The starting design is a 116-residue nanobody that sits against a largely helical face of noranthrone monooxygenase from Clonostachys. All structures and binding outcomes described here are computed predictions, and none has been measured.

Target sequence: MGDISANIGTKAAAVIAGSFLSGAMMSISINAVPVMMDTITDSPQLLNQWARTFYYGIRTFPAISVTTALLYGYIALNRSVVKRPWGIYVAAGVTTLTMVPFTWIFMDPTNQRLFILGADVASAQVVELSEVQSLIQKWSWLHITRSLFPLLGAAIGMFATVNHH

Starting nanobody: EVQLVESGGGLVQAGGSLRLFCAASGFDSDDLLLAWLRQAPGKRREWVALIIADVTILYADSVKDRFTISRDNAKNTVSLQMNSLKPEDTAIYFCARFDASYDFLWGQGTQVTVSS

Predicted starting complex, target first:
Amino acid sequence: MGDISANIGTKAAAVIAGSFLSGAMMSISINAVPVMMDTITDSPQLLNQWARTFYYGIRTFPAISVTTALLYGYIALNRSVVKRPWGIYVAAGVTTLTMVPFTWIFMDPTNQRLFILGADVASAQVVELSEVQSLIQKWSWLHITRSLFPLLGAAIGMFATVNHH
Amino acid sequence: EVQLVESGGGLVQAGGSLRLFCAASGFDSDDLLLAWLRQAPGKRREWVALIIADVTILYADSVKDRFTISRDNAKNTVSLQMNSLKPEDTAIYFCARFDASYDFLWGQGTQVTVSS
Repeated sequence: MGDISANIGTKAAAVIAGSFLSGAMMSISINAVPVMMDTITDSPQLLNQWARTFYYGIRTFPAISVTTALLYGYIALNRSVVKRPWGIYVAAGVTTLTMVPFTWIFMDPTNQRLFILGADVASAQVVELSEVQSLIQKWSWLHITRSLFPLLGAAIGMFATVNHH
Repeated sequence: EVQLVESGGGLVQAGGSLRLFCAASGFDSDDLLLAWLRQAPGKRREWVALIIADVTILYADSVKDRFTISRDNAKNTVSLQMNSLKPEDTAIYFCARFDASYDFLWGQGTQVTVSS
């Protein structure tokens, strides 16, 4: 009924999904942002590169985070049914999903400012490169911070798994 | 080539309403920003309404609660519903997009005149 070895695959999948998500997100701040900042000296082009990064990110990262959280929820339900510790897997899922309210509270104002600068470009207004760079740098720090939530969730899930919860 | 055509402008009395339309042939579904802009006589062009990445809608303070931007994906059109119009809303209104080609595109504009 409560098969612990059948569950090990699901636990591994959750930890791998959360770790992969964190790495994929971190890569943007560590690599992609420095590359665009070092190579693009045209404000409209830099804004476009950031906006494309944002667009593809909102189509993929939330989906992976929800999938990861659903895996932790499934594990927690399975552990609850067999009367084993389950709360730590809920904690892993909640930690992973914390990137969502973090985005709403801390990143959305910066996102809106960057898109407003895009509208200023469409209005044929001069947009200072240093202002675009400053906002993208702020965004990049917030983004790498946001990427730590699925990693911390994965650390919690791994701790639970190796301690035979 | 993508072409943007604005329509729906005209003369209206203060307090009235107009609905502007923006139609495009060859619209790219990857649009990152859709916008309505306006340029009043003797003033700089300014944005009035934005759709960002198909999810976030922003309005300039001067038109907030009076204008509503919307997109009709089935008809591939963007519209601007303008209510409670004021003489200071008199301008040429432009539809604009910022797309995957790294260019913003905008149409020829449609005149809106609000009489007192």

Residues are numbered sequentially along each chain, without an antibody numbering scheme. The nanobody's CDR1 and CDR3 loops meet the target between Q45 and Y55, and CDR3 also reaches A122. CDR2 and the framework lie along the target's stretch from Q112 to S123. Every mutation is in the nanobody and is made on the template, the best design so far.

## S29W and I52L

In CDR1, S29 has no steady contact, while I52 in CDR2 rests on the target's F115. What happens when they become tryptophan and leucine? The design underperforms the template in silico. It yields no reliable binding arrangement, so neither mutation can be singled out, and both are dropped.

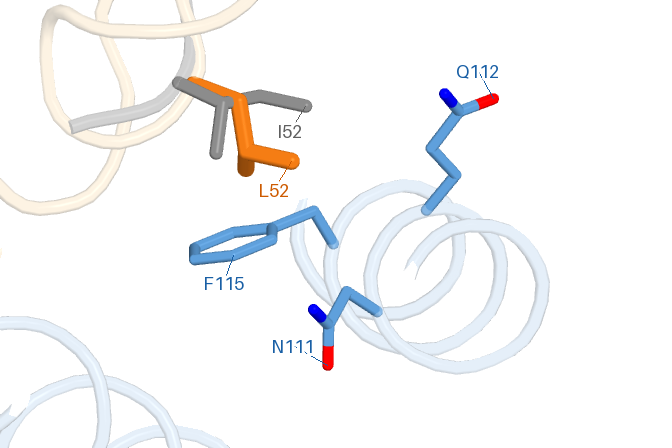
I52L, overlaid on the template's pose near N111, Q112 and F115, with the old side chain gray, the new one orange and target residues blue. In every panel, a dashed line is a polar contact in that particular model; only those that persist from model to model count as bonds in the text.

## L32R

L32 in CDR1 lies against the target's A51, R52 and Y55. How does arginine fare there? In silico it underperforms, and leucine stays. The complex cannot be modelled with confidence, but a long, positively charged side chain plausibly fits poorly beside the target's own R52.

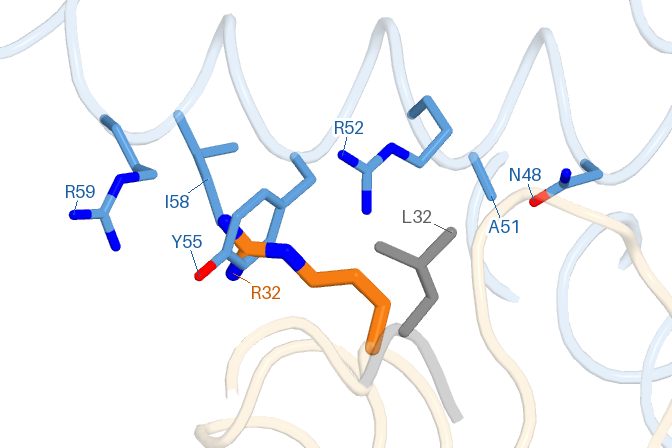
L32R, overlaid on the template's pose, with target residues N48, A51, R52, Y55, I58 and R59.

## I52T and F98K

I52 touches the target's F115, and F98 in CDR3 touches its N48. What comes of making both polar? The pair outperforms the template in silico and is carried forward. T52 still meets F115, and K98 adds a hydrogen bond to N48 while staying against it. Elsewhere, the nanobody's D30 reaches Y55, L37 reaches A122, and W47 hydrogen-bonds to D120. Lysine may suit the amide of N48 better than phenylalanine does, though the two mutations share the credit.

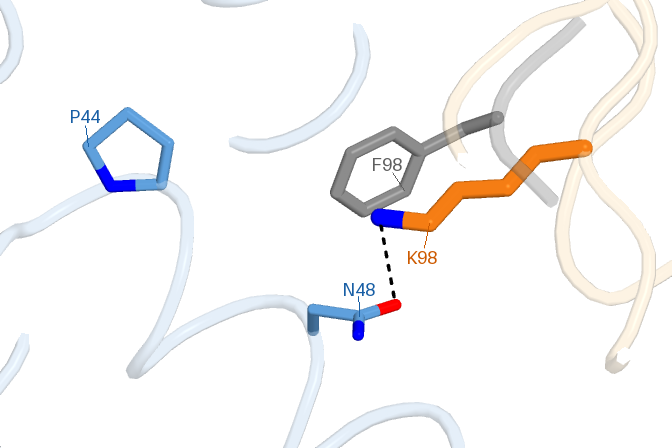
F98K with the target's P44 and N48.

## D31S and F104M

D31 in CDR1 has no consistent partner, and F104 in CDR3 covers the target's A122. Can serine and methionine improve on them? The design underperforms in silico, so neither is kept. S31 only brushes the target's Y55, and M104 still meets A122. However, the nanobody's R45 loses a hydrogen bond to the A122 backbone, and K98 no longer rests against N48. Flexible methionine may support this edge less well than a ring, but D31S could also contribute.

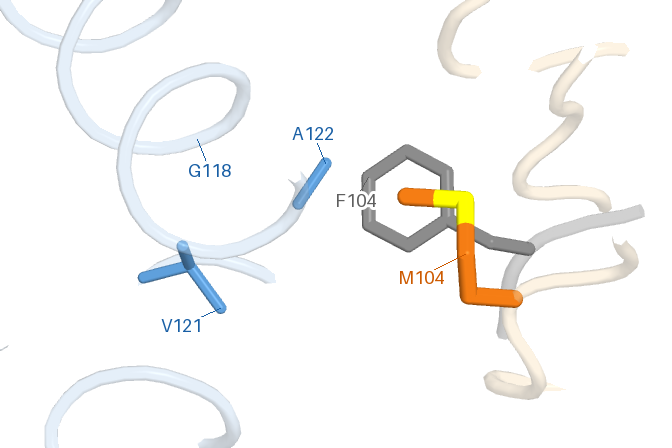
F104M with the target's G118, V121 and A122.

## A53P

A53 in CDR2 sits against the target's F54 and F115. What does proline do here? It outperforms alanine in silico and joins the template. P53 touches the same aromatic rings, while the nanobody's L33 loses contact with A119, so the contacts do not explain the gain. Proline restricts the backbone and may steady the loop in a useful shape.

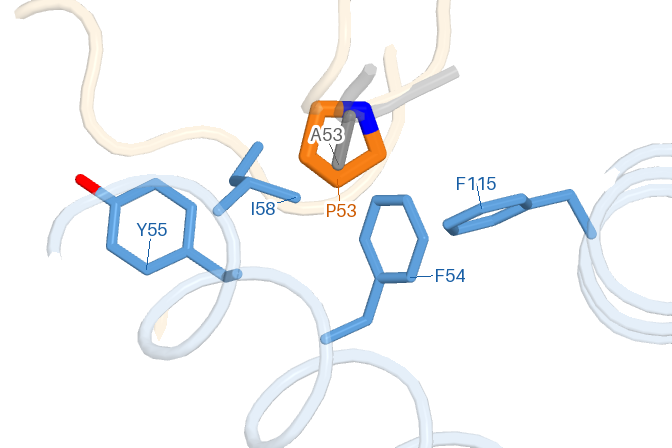
A53P with the target's F54, Y55, I58 and F115.

## T52H

T52 leans on the target's F115. Would a histidine ring make a better partner? The design underperforms by a wide margin in silico, and threonine remains. No dependable pose emerges. Isoleucine and threonine, both branched next to the backbone, have fitted here, so the ring may be the wrong shape for the space.

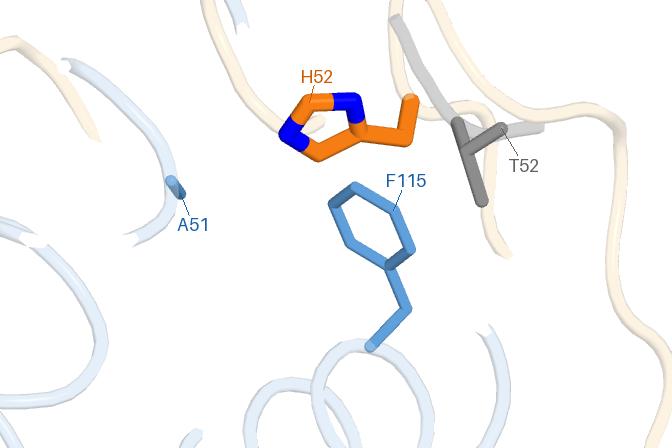
T52H with the target's A51 and F115.

## S101D

S101 in CDR3 makes no lasting contact with the target. Does a negative charge matter there? The design performs about the same in silico, and the template is unchanged. D101 finds no steady partner either, which probably explains the lack of effect.

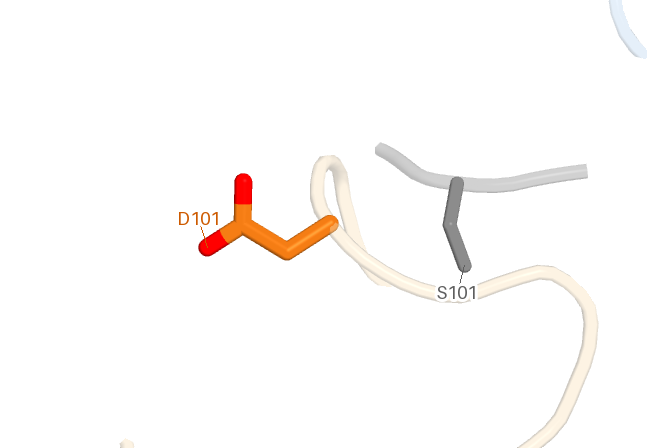
S101D, with no target residue near enough to be drawn.

## L32I

In the current template, L32 touches the target's R52 and Y55. How does its isomer compare? The two are roughly level in silico, and leucine is retained. I32 keeps these contacts and also meets A51. Given the arginine result, this spot seems to suit a medium-sized hydrophobic side chain, whichever way it branches.

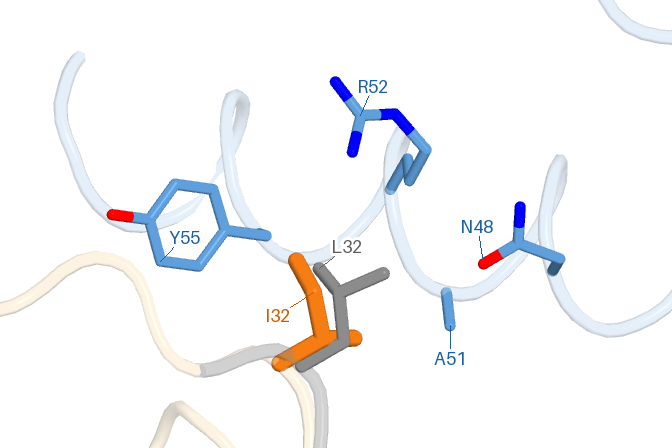
L32I with the target's N48, A51, R52 and Y55.

## L50W

L50 in CDR2 nestles against the target's I116 and A119. What if it becomes tryptophan? In silico the design underperforms severely and is set aside. Its placement on the target becomes uncertain. A likely explanation is that leucine already fills the space against this helix, leaving no room for a double ring.

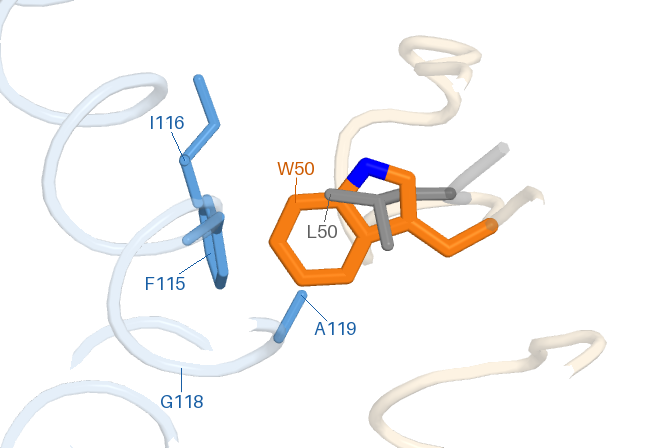
L50W with the target's F115, I116, G118 and A119.

## L58F

L58, also in CDR2, lies across the target's Q112 and I116. How does phenylalanine do? It greatly underperforms leucine in silico and is not kept. F58 holds Q112 but loses I116, and the nanobody's W47 loses its hydrogen bonds to D120 and S123. The nanobody's D54 now touches the target's I58 and is no longer close to D108. These scattered changes suggest that the ring shifts the nanobody along the helix.

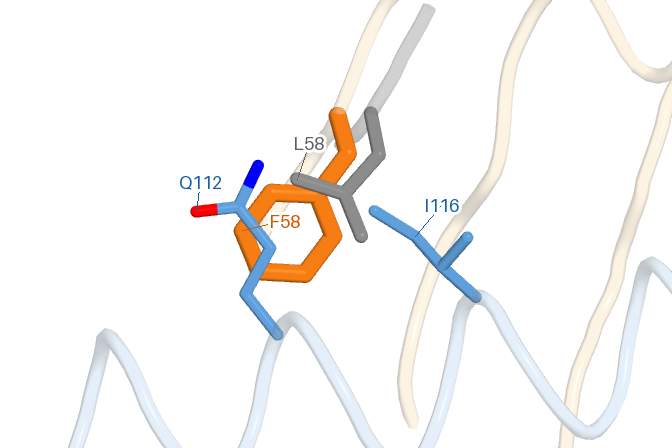
L58F with the target's Q112 and I116.

## A100L

A100 in CDR3 only grazes the target's R52. What does a larger hydrophobic side chain bring? This design outperforms the template in silico and replaces it. L100 lies against the target's R52 and Y55, and its backbone hydrogen-bonds to R52. Leucine probably fills space that alanine leaves open, beside the tyrosine ring and the nonpolar stem of the arginine.

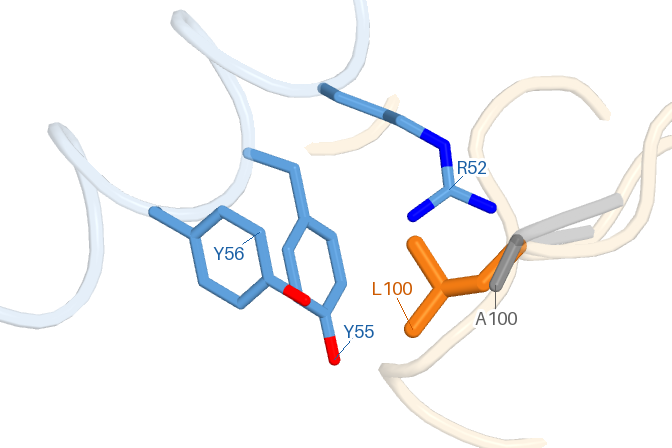
A100L with the target's R52, Y55 and Y56.

## D54G and L100P

D54 in CDR2 touches the target's F54 but sits near the like-charged D108. L100 engages the target's R52 and Y55. What follows from glycine and proline at these positions? The design underperforms heavily in silico, and both mutations are discarded.

G54 barely reaches the target's F54 and I58, and P100 only skims R52, without the hydrogen bond. The nanobody's K98 and Y102 gain bonds to N48, but Y102 leaves the target's Q45 and R45 loses its bond to A122. Proline may undo what leucine provides, although its effect is not isolated.

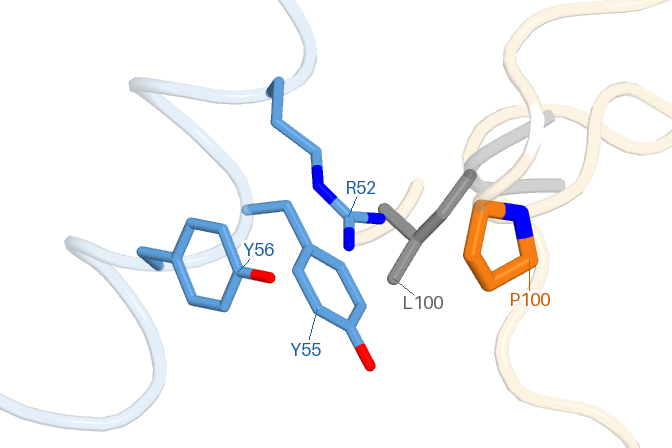
L100P with the target's R52, Y55 and Y56.

## L32F and F104L

L32 contacts the target's R52 and Y55, and F104 contacts its A122. What if the two trade side chains? The result underperforms the template by far in silico and is dropped. F32 has no stable contact, while L104 stays on A122. The nanobody also loses hydrogen bonds from D30 to Y55 and from R45 to A122, along with L50's contact with I116. A ring may be too bulky at position 32, but either mutation could be responsible.

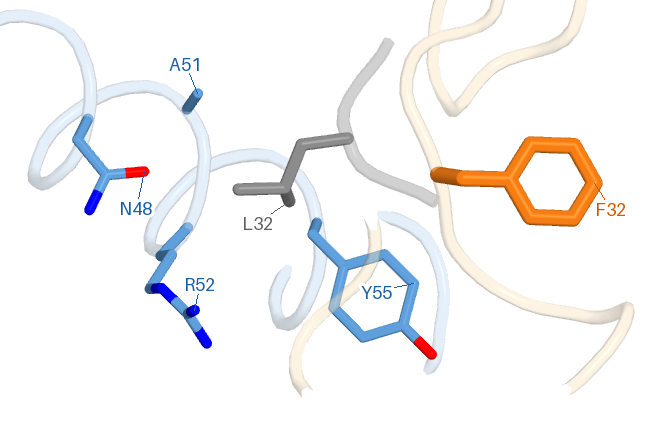
L32F with the target's N48, A51, R52 and Y55.

## D28I and Y102G

D28 in CDR1 has no steady partner, and Y102 in CDR3 rests on the target's Q45. How do isoleucine and glycine compare? Together they outperform the template in silico, and both are adopted. I28 makes no steady contact either. The backbone of G102 hydrogen-bonds to the target's N48, and K98 regains its bond to that residue, though L100 no longer lies against R52. Glycine may let the loop settle closer to N48, but D28I cannot be ruled out as a contributor.

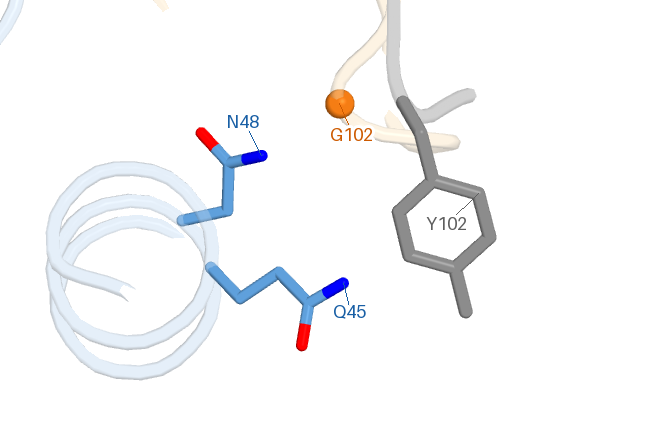
Y102G with the target's Q45 and N48.

## D54G and S101D

D54 still touches the target's F54 near D108, and S101 now brushes the target's R52. What does removing one negative charge and adding another achieve? The design underperforms in silico, leaving the template as it is. D101 forms a salt bridge with R52, but G54 makes only faint contact with the target's F54 and I58. The nanobody's L33 loses F115, L50 loses I116, and K98 loses its bond to N48. Since S101D alone was neutral on an earlier template, suspicion falls on glycine, which may loosen CDR2.

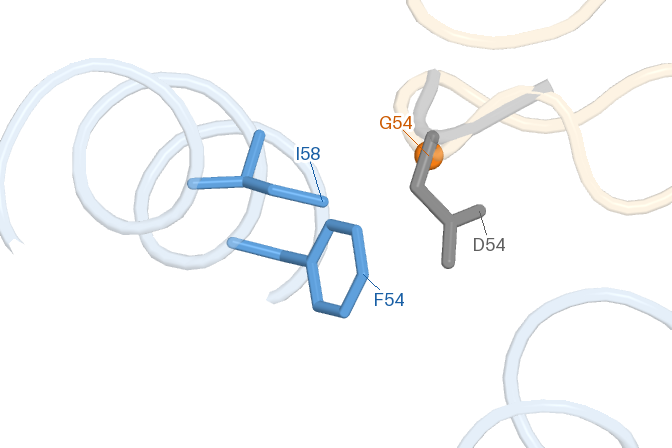
D54G with the target's F54 and I58.

## L33I and F104V

L33 in CDR1 meets the target's F115 and A119, and F104 covers its A122. Are isoleucine and valine suitable substitutes? In silico the pair underperforms, and neither is retained. I33 touches the target's G118 instead, and V104 has no steady contact. The framework also lets go, with L37 and R45 losing A122 and W47 losing its backbone bond to S123. Valine may be too short to support this edge, though L33I could share the blame.

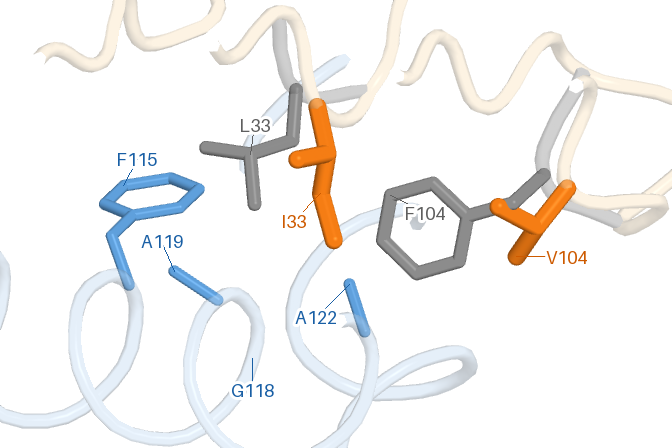
L33I and F104V with the target's F115, G118, A119 and A122.

## What the target favors

The best design overall carries D28I, I52T, A53P, F98K, A100L and Y102G. It far outperforms the starting nanobody in silico, and its interface is predicted with confidence.

Final nanobody: EVQLVESGGGLVQAGGSLRLFCAASGFISDDLLLAWLRQAPGKRREWVALITPDVTILYADSVKDRFTISRDNAKNTVSLQMNSLKPEDTAIYFCARKDLSGDFLWGQGTQVTVSS

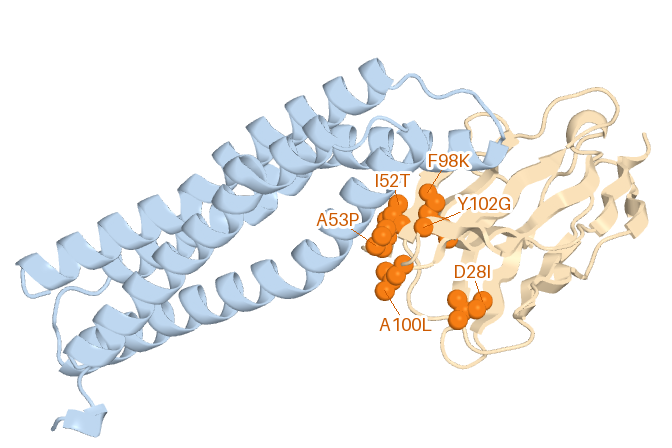
The final complex, with the target pale blue, the nanobody pale orange and side chains that differ from the start shown as orange spheres.

Along the target's Q112 to A119 stretch and neighboring F54, the predictions favor a close fit, with leucines at nanobody positions 33, 50 and 58, threonine at 52 and proline at 53. Larger rings at 50, 52 or 58 are strongly disfavored. D54 appears worth keeping despite nearby D108, though its only replacement was glycine, always alongside another mutation.

Around the target's R52 and Y55, the predictions favor leucine or isoleucine at nanobody position 32 and leucine at 100, with D30 bonding to Y55 and forming a salt bridge with R59. Arginine at 32 is disfavored, as are the designs carrying F32 or P100. The target's N48 appears to suit hydrogen-bonding partners, here K98 and the backbone of G102.

At the target's D120 to S123 edge, the modelled interface rests on framework residues L37, R45, W47 and W106, together with F104. Every design that replaces F104 underperforms and loses the R45 bond to A122, although each carries a second mutation. The predictions therefore favor keeping that ring, and preserving existing contacts over gaining an isolated salt bridge.